# Tuning a minibinder against a MarR family regulator

The target is a MarR family winged helix-turn-helix transcriptional regulator from Enterobacterales, and the binder is a 91-residue miniprotein.

Target sequence: MQYAILVVLAEDHVCDQQTLGNRAGFDKATGTYLIDRMTKSGLLQVETDAGNRRRKLVSMTAQGEAMLKQMIEHAKAAEQMIIANLNSQDITDLKRLLSKLGGLQEP

Starting binder: MSPDLRMLIYLAVDFVSAPANGEGFEDELVNEYDFKKDEFYLVRPGSRKFLEFSEREFRVLVKFSKTVSRLAKHFGFEVDYVELPIGFLKQ

Folding the sequences together gives this model.
Amino acid sequence: MQYAILVVLAEDHVCDQQTLGNRAGFDKATGTYLIDRMTKSGLLQVETDAGNRRRKLVSMTAQGEAMLKQMIEHAKAAEQMIIANLNSQDITDLKRLLSKLGGLQEP
Amino acid sequence: MSPDLRMLIYLAVDFVSAPANGEGFEDELVNEYDFKKDEFYLVRPGSRKFLEFSEREFRVLVKFSKTVSRLAKHFGFEVDYVELPIGFLKQ
């Protein structure tokens, strides 16, 4: 789930904390949890918007950018291995099955 | 790319990248599903879910688990994976 957050920030550079989770495809509680955990892990930083008193802006740290580069390579390999071992019906079934098991939010 | 495929790629990437962010591996598996314990029944802390999947559905879950394990090994990560053989859960 961290990869989805980093992908949004790679496109937007800086994102409002309140909308970042939704932009990455999570509900509010999940998004808040992930952003907080990623900030504690040193992947993200949160700053108050100088032009808007209580607005909080999220961006990647240098560590977050390095993590994203690794995850992009992992994503290319993951795509190849998934399509080599799973057909389109398996992929559709897995979305449903994994949501049932873990309460995954749909992107 | 389909949204379903993208979701699986994201999940697999997060799984194999967890060691790179320090100690996030066990936290990720407890929240989504617990590959380490060889059980799909313990997907959240304090919860145990009985098997309500068909044999075909289990085979698909096992395929994905094996694919993620291969991906982890491809990048040199040591993770505690337990394969879910279909016959193992006939209880």

The site is mostly helical. Binder helix 1 runs from target I91 and K95, past I82 and H74, to the target's N-terminus. Helix 2 lies alongside it, covering target residues from H74 to L101. Much of this surface is hydrophobic, with polar and charged groups such as N85 and D90 among it.

All structures and binding effects here come from computer models, not from measurements. Each round makes one or more changes to the parent, meaning the best design so far.

## Round 1: P19L/F50R/K90R

Binder P19 sits in helix 1, F50 in strand 3 and K90 in the C-terminal tail, and none has a steady contact with the target. Adding P19L/F50R/K90R should make binding tighter, and the variant becomes the parent.

R90 grazes target Q105 and binder L89 now meets target G102, while L19 and R50 find no lasting partner. These small differences do not clearly explain the gain, and no single change can take the credit.

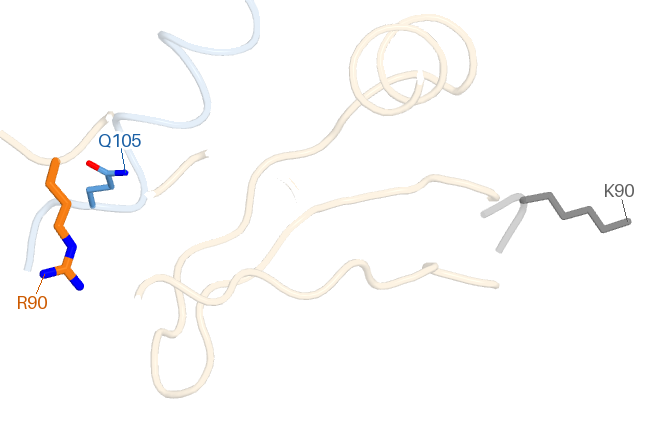
K90R near target Q105, with the old binder laid onto the new pose, the old side chain in gray, the new one in orange and the target's residues in blue. Throughout, dashed lines are the polar contacts of just the one model drawn; the description keeps to bonds found in a majority of the models.

## Round 2: T67M

Binder T67, in helix 2, rests against target M81 and I82. The T67M variant shows poorer predicted binding, so the parent stays.

Methionine keeps both neighbors and also reaches target L86. The contacts do not explain the loss, though a long, flexible side chain may fit awkwardly where the helices come close.

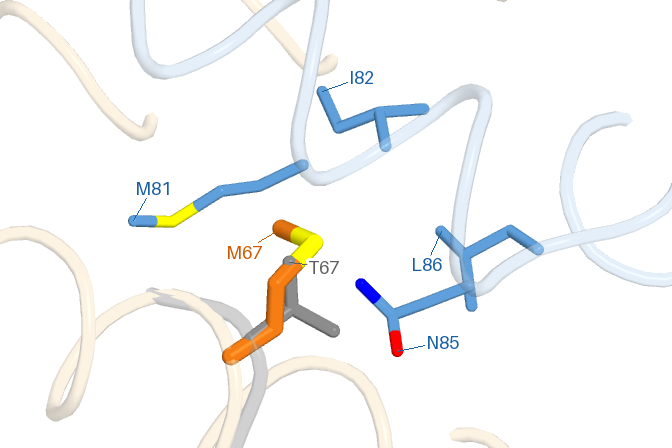
T67M with target M81, I82, N85 and L86.

## Round 3: S17K

In helix 1, binder S17 touches target M71 and hydrogen-bonds to target H74. S17K yields a binder expected to grip the target less firmly than the parent does, and it is dropped.

Lysine still touches M71, but the hydrogen bond is gone, as is the contact of binder L89 with target G102. A short hydroxyl side chain probably suits the nearby histidine better than a long, positive one.

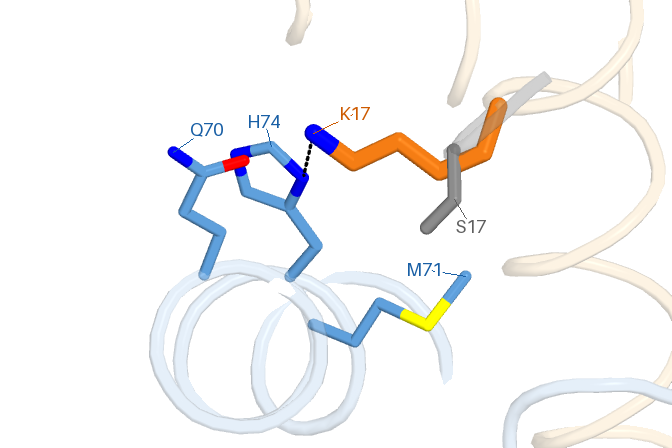
S17K beside target Q70, M71 and H74.

## Round 4: D14E

Binder D14, in helix 1, touches target M1 and hydrogen-bonds to the backbone of target M1, Q2 and Y3. Assuming the binder acquires D14E, the modelled complex will be about as stable as before. The parent is kept.

Glutamate makes the same hydrogen bonds and also leans on Q2, while binder L89 loses target L98 and G102. Either acid seems able to serve the exposed backbone NH groups at the start of the target's first helix.

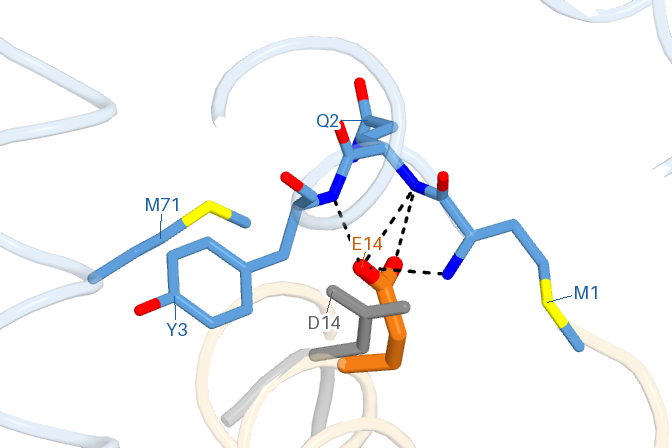
D14E with target M1, Q2, Y3 and M71.

## Round 5: N31L

Binder N31, in strand 1, has no steady partner on the target. If N31L is introduced, the predicted verdict for binding is improvement, and the change is carried forward.

Leucine settles against target L101. Elsewhere, binder M7 gains target L98 and binder N21 gains target M67 and Q70, although some contacts go, including the salt bridge from binder E57 to target R96. The likely benefit is that a nonpolar side chain extends the hydrophobic interface onto the strand.

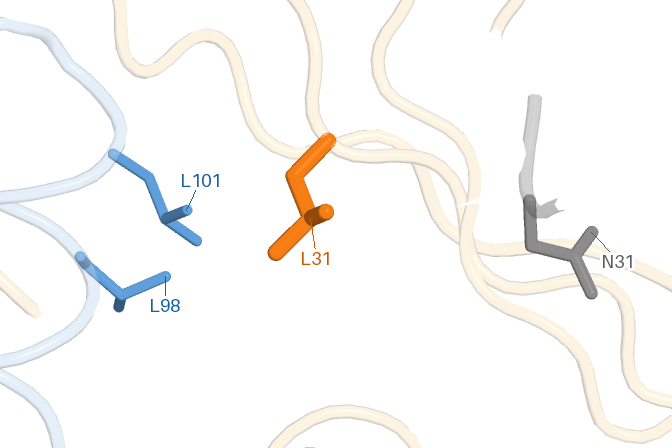
N31L near target L98 and L101, with the old binder laid onto the new pose.

## Round 6: A20T/L31Q/R90D

Binder A20, in helix 1, skims target Q70 and H74. L31 lies against target L101, and R90 brushes target D27. Adding A20T/L31Q/R90D should make binding much weaker, so the parent stands.

T20 remains marginal, Q31 and D90 hold no steady contact, and binder S17 loses its hydrogen bond to target H74. Giving up the leucine is a plausible cause in light of round 5, but the charge reversal and the threonine may contribute.

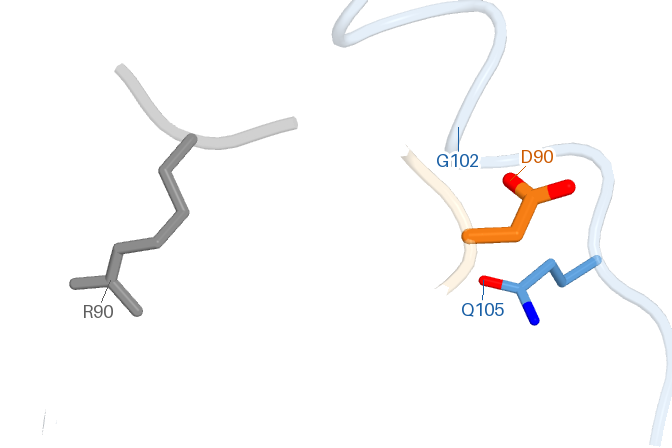
R90D near target G102 and Q105, with the old binder laid onto the new pose.

## Round 7: L5I/R70K/F75D

Binder L5, in helix 1, nestles among target I82, I83 and I91. In helix 2, R70 hydrogen-bonds to target N85, and F75 covers target H74 and A77. The L5I/R70K/F75D variant shows far poorer computed binding and is set aside.

I5 and K70 keep the old contacts, with I5 adding target E79. D75 hydrogen-bonds to target H74 but leaves A77. Trading an aromatic ring for a charge that is costly to bury makes F75D the main suspect, though it is not tested alone.

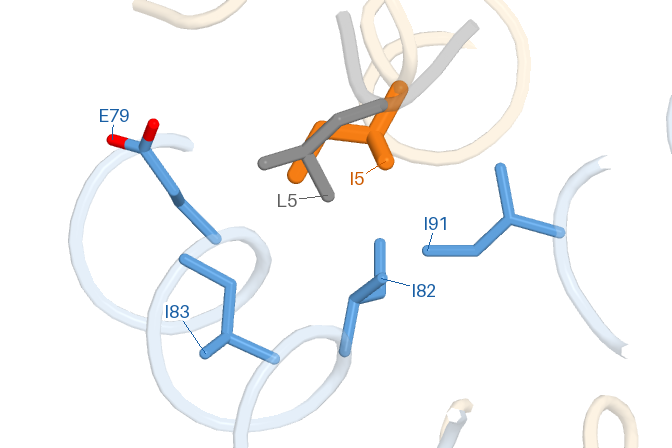
L5I among target E79, I82, I83 and I91.

## Round 8: I9V

Binder I9, in helix 1, contacts target A75 and E79. I9V yields a binder predicted to grip about as firmly as the parent, and it is not adopted in this round.

Valine keeps both partners and adds target A78, while binder M1 meets target E79 and binder L8 meets target I82. Slightly closer packing may offset the missing carbon.

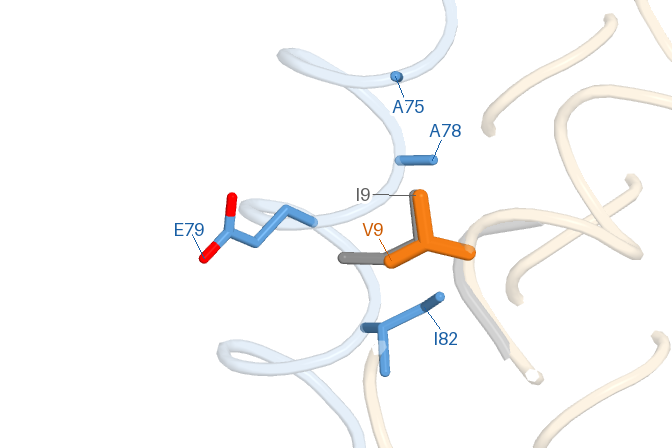
I9V with target A75, A78, E79 and I82.

## Round 9: V60I

Binder V60, in helix 2, sits against target D90 and L94. Assuming the binder acquires V60I, the complex should be roughly as stable as before, so valine stays.

Isoleucine keeps L94 and swaps D90 for target D93, and binder F88 loses target F26. The position appears to accept the extra bulk without profiting from it.

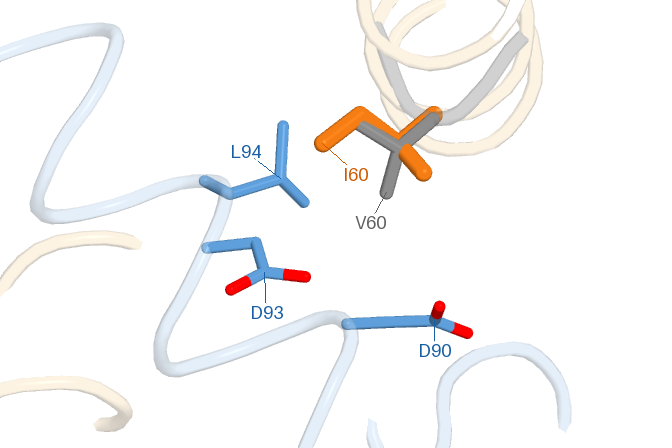
V60I beside target D90, D93 and L94.

## Round 10: L5D/L89M/Q91R

Binder L5 contacts target I82, I83 and I91. In the tail, L89 touches target L98 and S99, and Q91 just reaches S99. If L5D/L89M/Q91R is introduced, the computed verdict is impairment, and the parent is retained.

D5 keeps I91 and forms a salt bridge with target K95, but leaves I82 and I83, which binder M1 picks up. M89 keeps only L98, and R91 stays peripheral. The salt bridge may not repay the lost leucine packing, although the tail changes could share the blame.

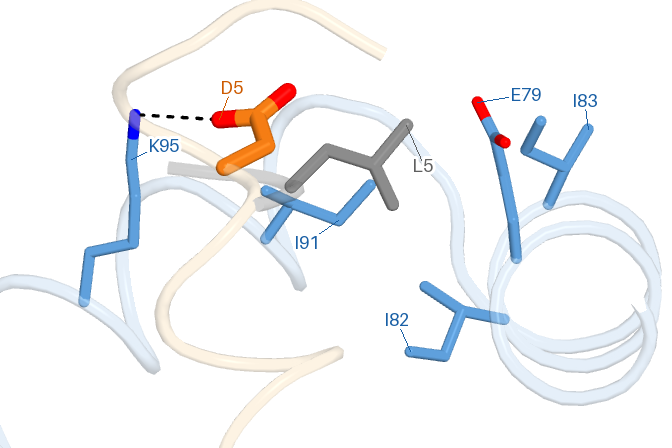
L5D with target E79, I82, I83, I91 and K95.

## Round 11: I9V/D14E/R90Q

In the current parent, binder I9 touches target A75 and E79, D14 touches target M1 without its earlier hydrogen bonds, and R90 grazes target D27. Adding I9V/D14E/R90Q should tighten binding, and all three changes pass into the new parent.

V9 adds target A78, E14 hydrogen-bonds to the backbone of target Q2 and Y3, and Q90 brushes target S99. The longer acid may restore an anchor that aspartate no longer reaches. Still, I9V alone made little difference, as did D14E on an earlier parent, so the gain belongs to the combination.

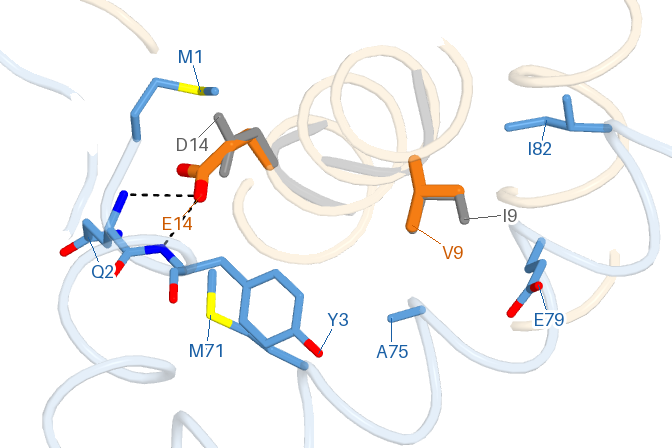
I9V and D14E with target M1, Q2, Y3, M71, A75, E79 and I82.

## Round 12: A12F

Binder A12, in helix 1, makes only glancing contact with target A78. The A12F variant shows poorer modelled binding and is discarded.

The ring presses against A78, but binder N21 loses target M67 and Q70, and binder H74 loses target M81. The added bulk probably nudges the helices away from contacts elsewhere.

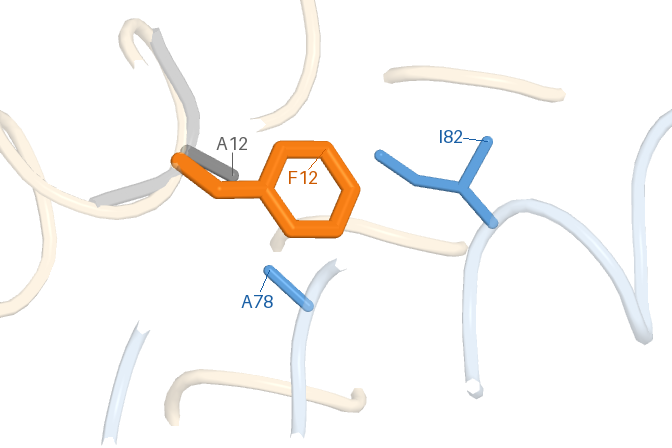
A12F next to target A78 and I82.

## Round 13: K63R

Binder K63, in helix 2, lies along target L86 and forms a salt bridge with target D90. K63R yields a binder expected to hold the target about as firmly as the parent, which stays in place.

Arginine reproduces both interactions, suggesting that either long, positive side chain can do this job.

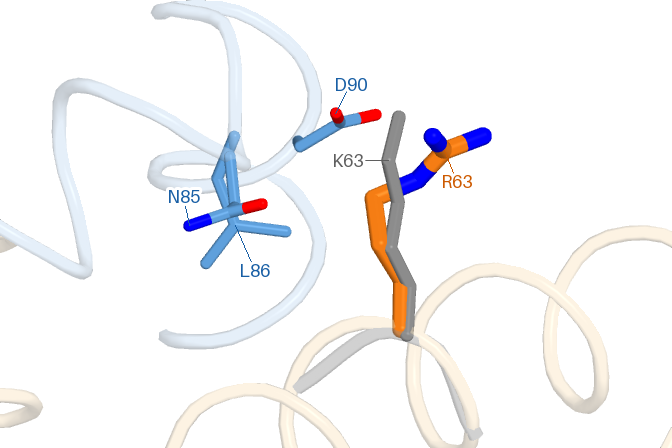
K63R with target N85, L86 and D90.

## Round 14: E14V

Binder E14 touches target M1 and hydrogen-bonds to the backbone of target Q2 and Y3. Assuming the binder acquires E14V, the complex is predicted to be far less stable, so glutamate remains.

Valine only skims M1, and its side chain cannot accept hydrogen bonds. Binder S17 and N21 also lose target M71 and M67, respectively. This points to the carboxylate as an anchor for this part of helix 1.

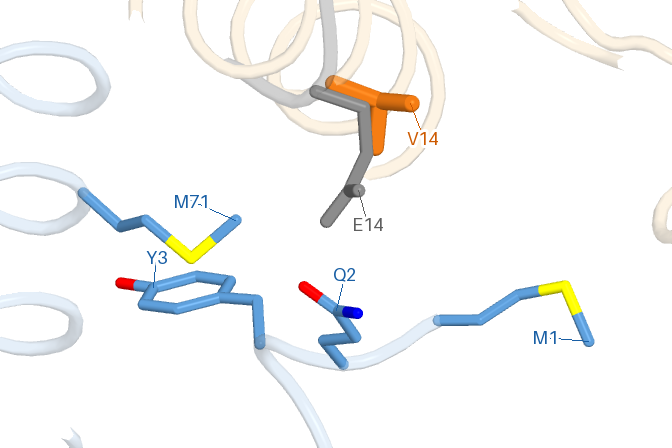
E14V with target M1, Q2, Y3 and M71.

## Round 15: V13Y

Binder V13, in helix 1, fills a pocket lined by target Y3, M71, H74 and A75. If V13Y is introduced, the expected verdict is severe impairment, and the change is rejected.

Tyrosine retains only M71 and H74. Next door, binder E14 loses its backbone hydrogen bonds, and binder V16 comes away from target H74. The ring is probably too large for the pocket and dislodges its neighbors.

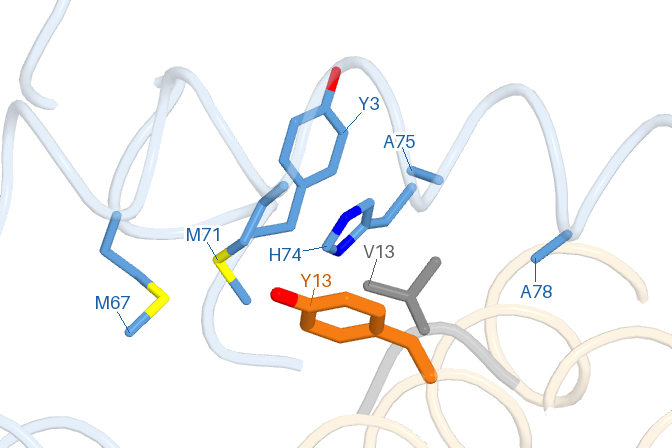
V13Y among target Y3, M67, M71, H74, A75 and A78.

## Round 16: M1L/K63V/H74L

Binder M1, at the N-terminus, touches target E79. In helix 2, binder K63 engages target L86 and D90, and binder H74 rests on target M81. Adding M1L/K63V/H74L should weaken binding greatly, so none of these is kept.

L1 still meets E79. V63 touches target N85 and L86 but cannot form the salt bridge, and L74 makes only faint contact with target A77 and M81. Losing the lysine's charge and the histidine's packing may both matter, even though binder R56 now pairs with D90.

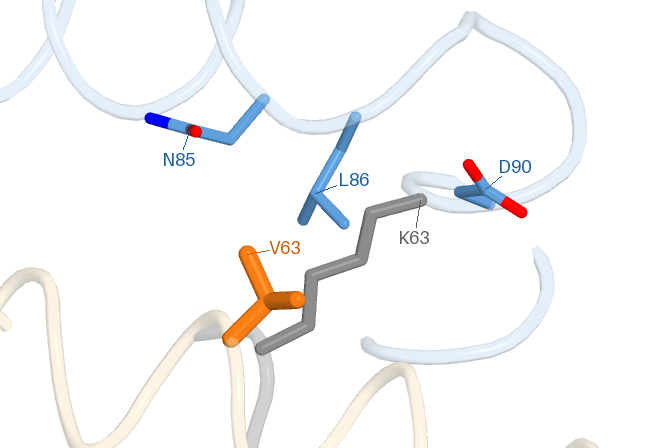
K63V beside target N85, L86 and D90.

## Round 17: D4E/L8V/Q91A

In helix 1, binder D4 touches target K95, and L8 contacts target I82, I91 and L94. The binder's last residue, Q91, grazes target Q105. The D4E/L8V/Q91A variant shows essentially unchanged predicted binding, and the parent stays.

E4 keeps K95, which A91 also brushes, and V8 keeps I82 and L94 but loses I91. Binder V9 gains I82 as binder L5 loses it, so this hydrophobic cluster seems able to rearrange around a modest trim.

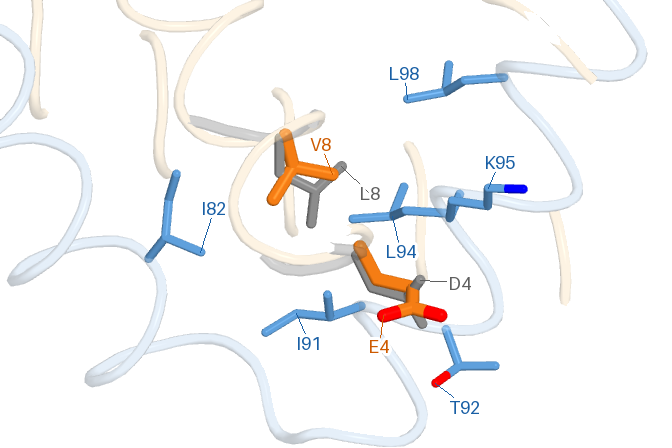
L8V and D4E with target I82, I91, T92, L94, K95 and L98.

## Round 18: E14D/T67I/Q90R

Binder E14 touches target M1 and bonds to the backbone of target Q2 and Y3. T67 now contacts target M81, I82 and L86, and Q90 skims target S99. E14D/T67I/Q90R yields a binder modelled to grip less firmly, and it is not adopted.

D14 hydrogen-bonds only to the M1 backbone, I67 adds target N85, and R90 brushes target G102 and Q105. Binder L8 loses target I82. A shorter acid and crowding at position 67 are both plausible causes, but their effects cannot be separated.

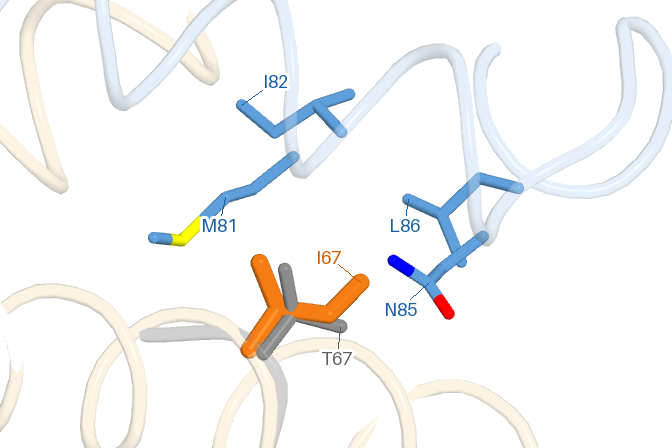
T67I with target M81, I82, N85 and L86.

## The final design: I9V/D14E/P19L/N31L/F50R/K90Q

The best design overall is the one from round 11, which also inherits changes from rounds 1 and 5. It is predicted to bind far better than the starting binder, and its interface is modelled with confidence.

Final binder: MSPDLRMLVYLAVEFVSALANGEGFEDELVLEYDFKKDEFYLVRPGSRKRLEFSEREFRVLVKFSKTVSRLAKHFGFEVDYVELPIGFLQQ

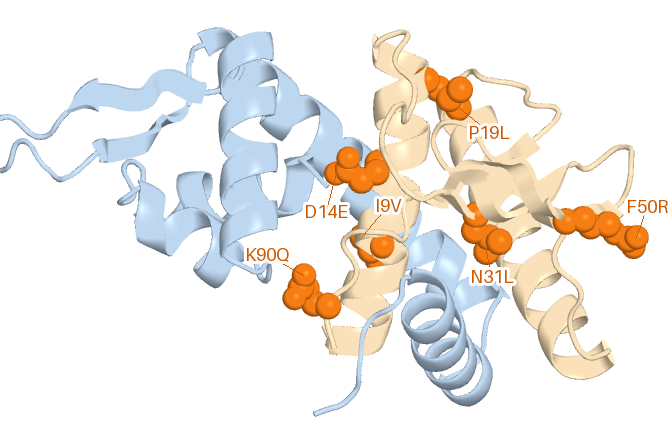
The final complex, with the target in pale blue, the binder in pale orange and the side chains that differ from the start as orange spheres.

## What this target wants

The predictions favor a broad hydrophobic face with carefully sized side chains. On binder helix 1, aliphatic residues at positions 5, 8, 9 and 13 cover the target from M71 to L94. Positions 8 and 9 tolerate some variation, but valine at 13 and alanine at 12 do better than the aromatic rings tried there. On helix 2, binder V60, F64, T67, L71 and F75 continue the face, though F64 and L71 are never varied. Leucine at binder position 31 extends it to target L101.

Around that face, the models favor well-placed polar groups: an acid at binder position 14 for the target's N-terminal backbone, serine at 17 for target H74, and lysine or arginine at 63 for target D90.

They disfavor bulk at binder positions 12, 13 and 67, lysine at 17 and removal of the acid at 14. Less certainly, since these changes come in groups, they also disfavor polar or charged replacements at 5, 31 and 75. A larger side chain that touches more of this target can still lower predicted affinity, so it is best judged together with what happens to its neighbors.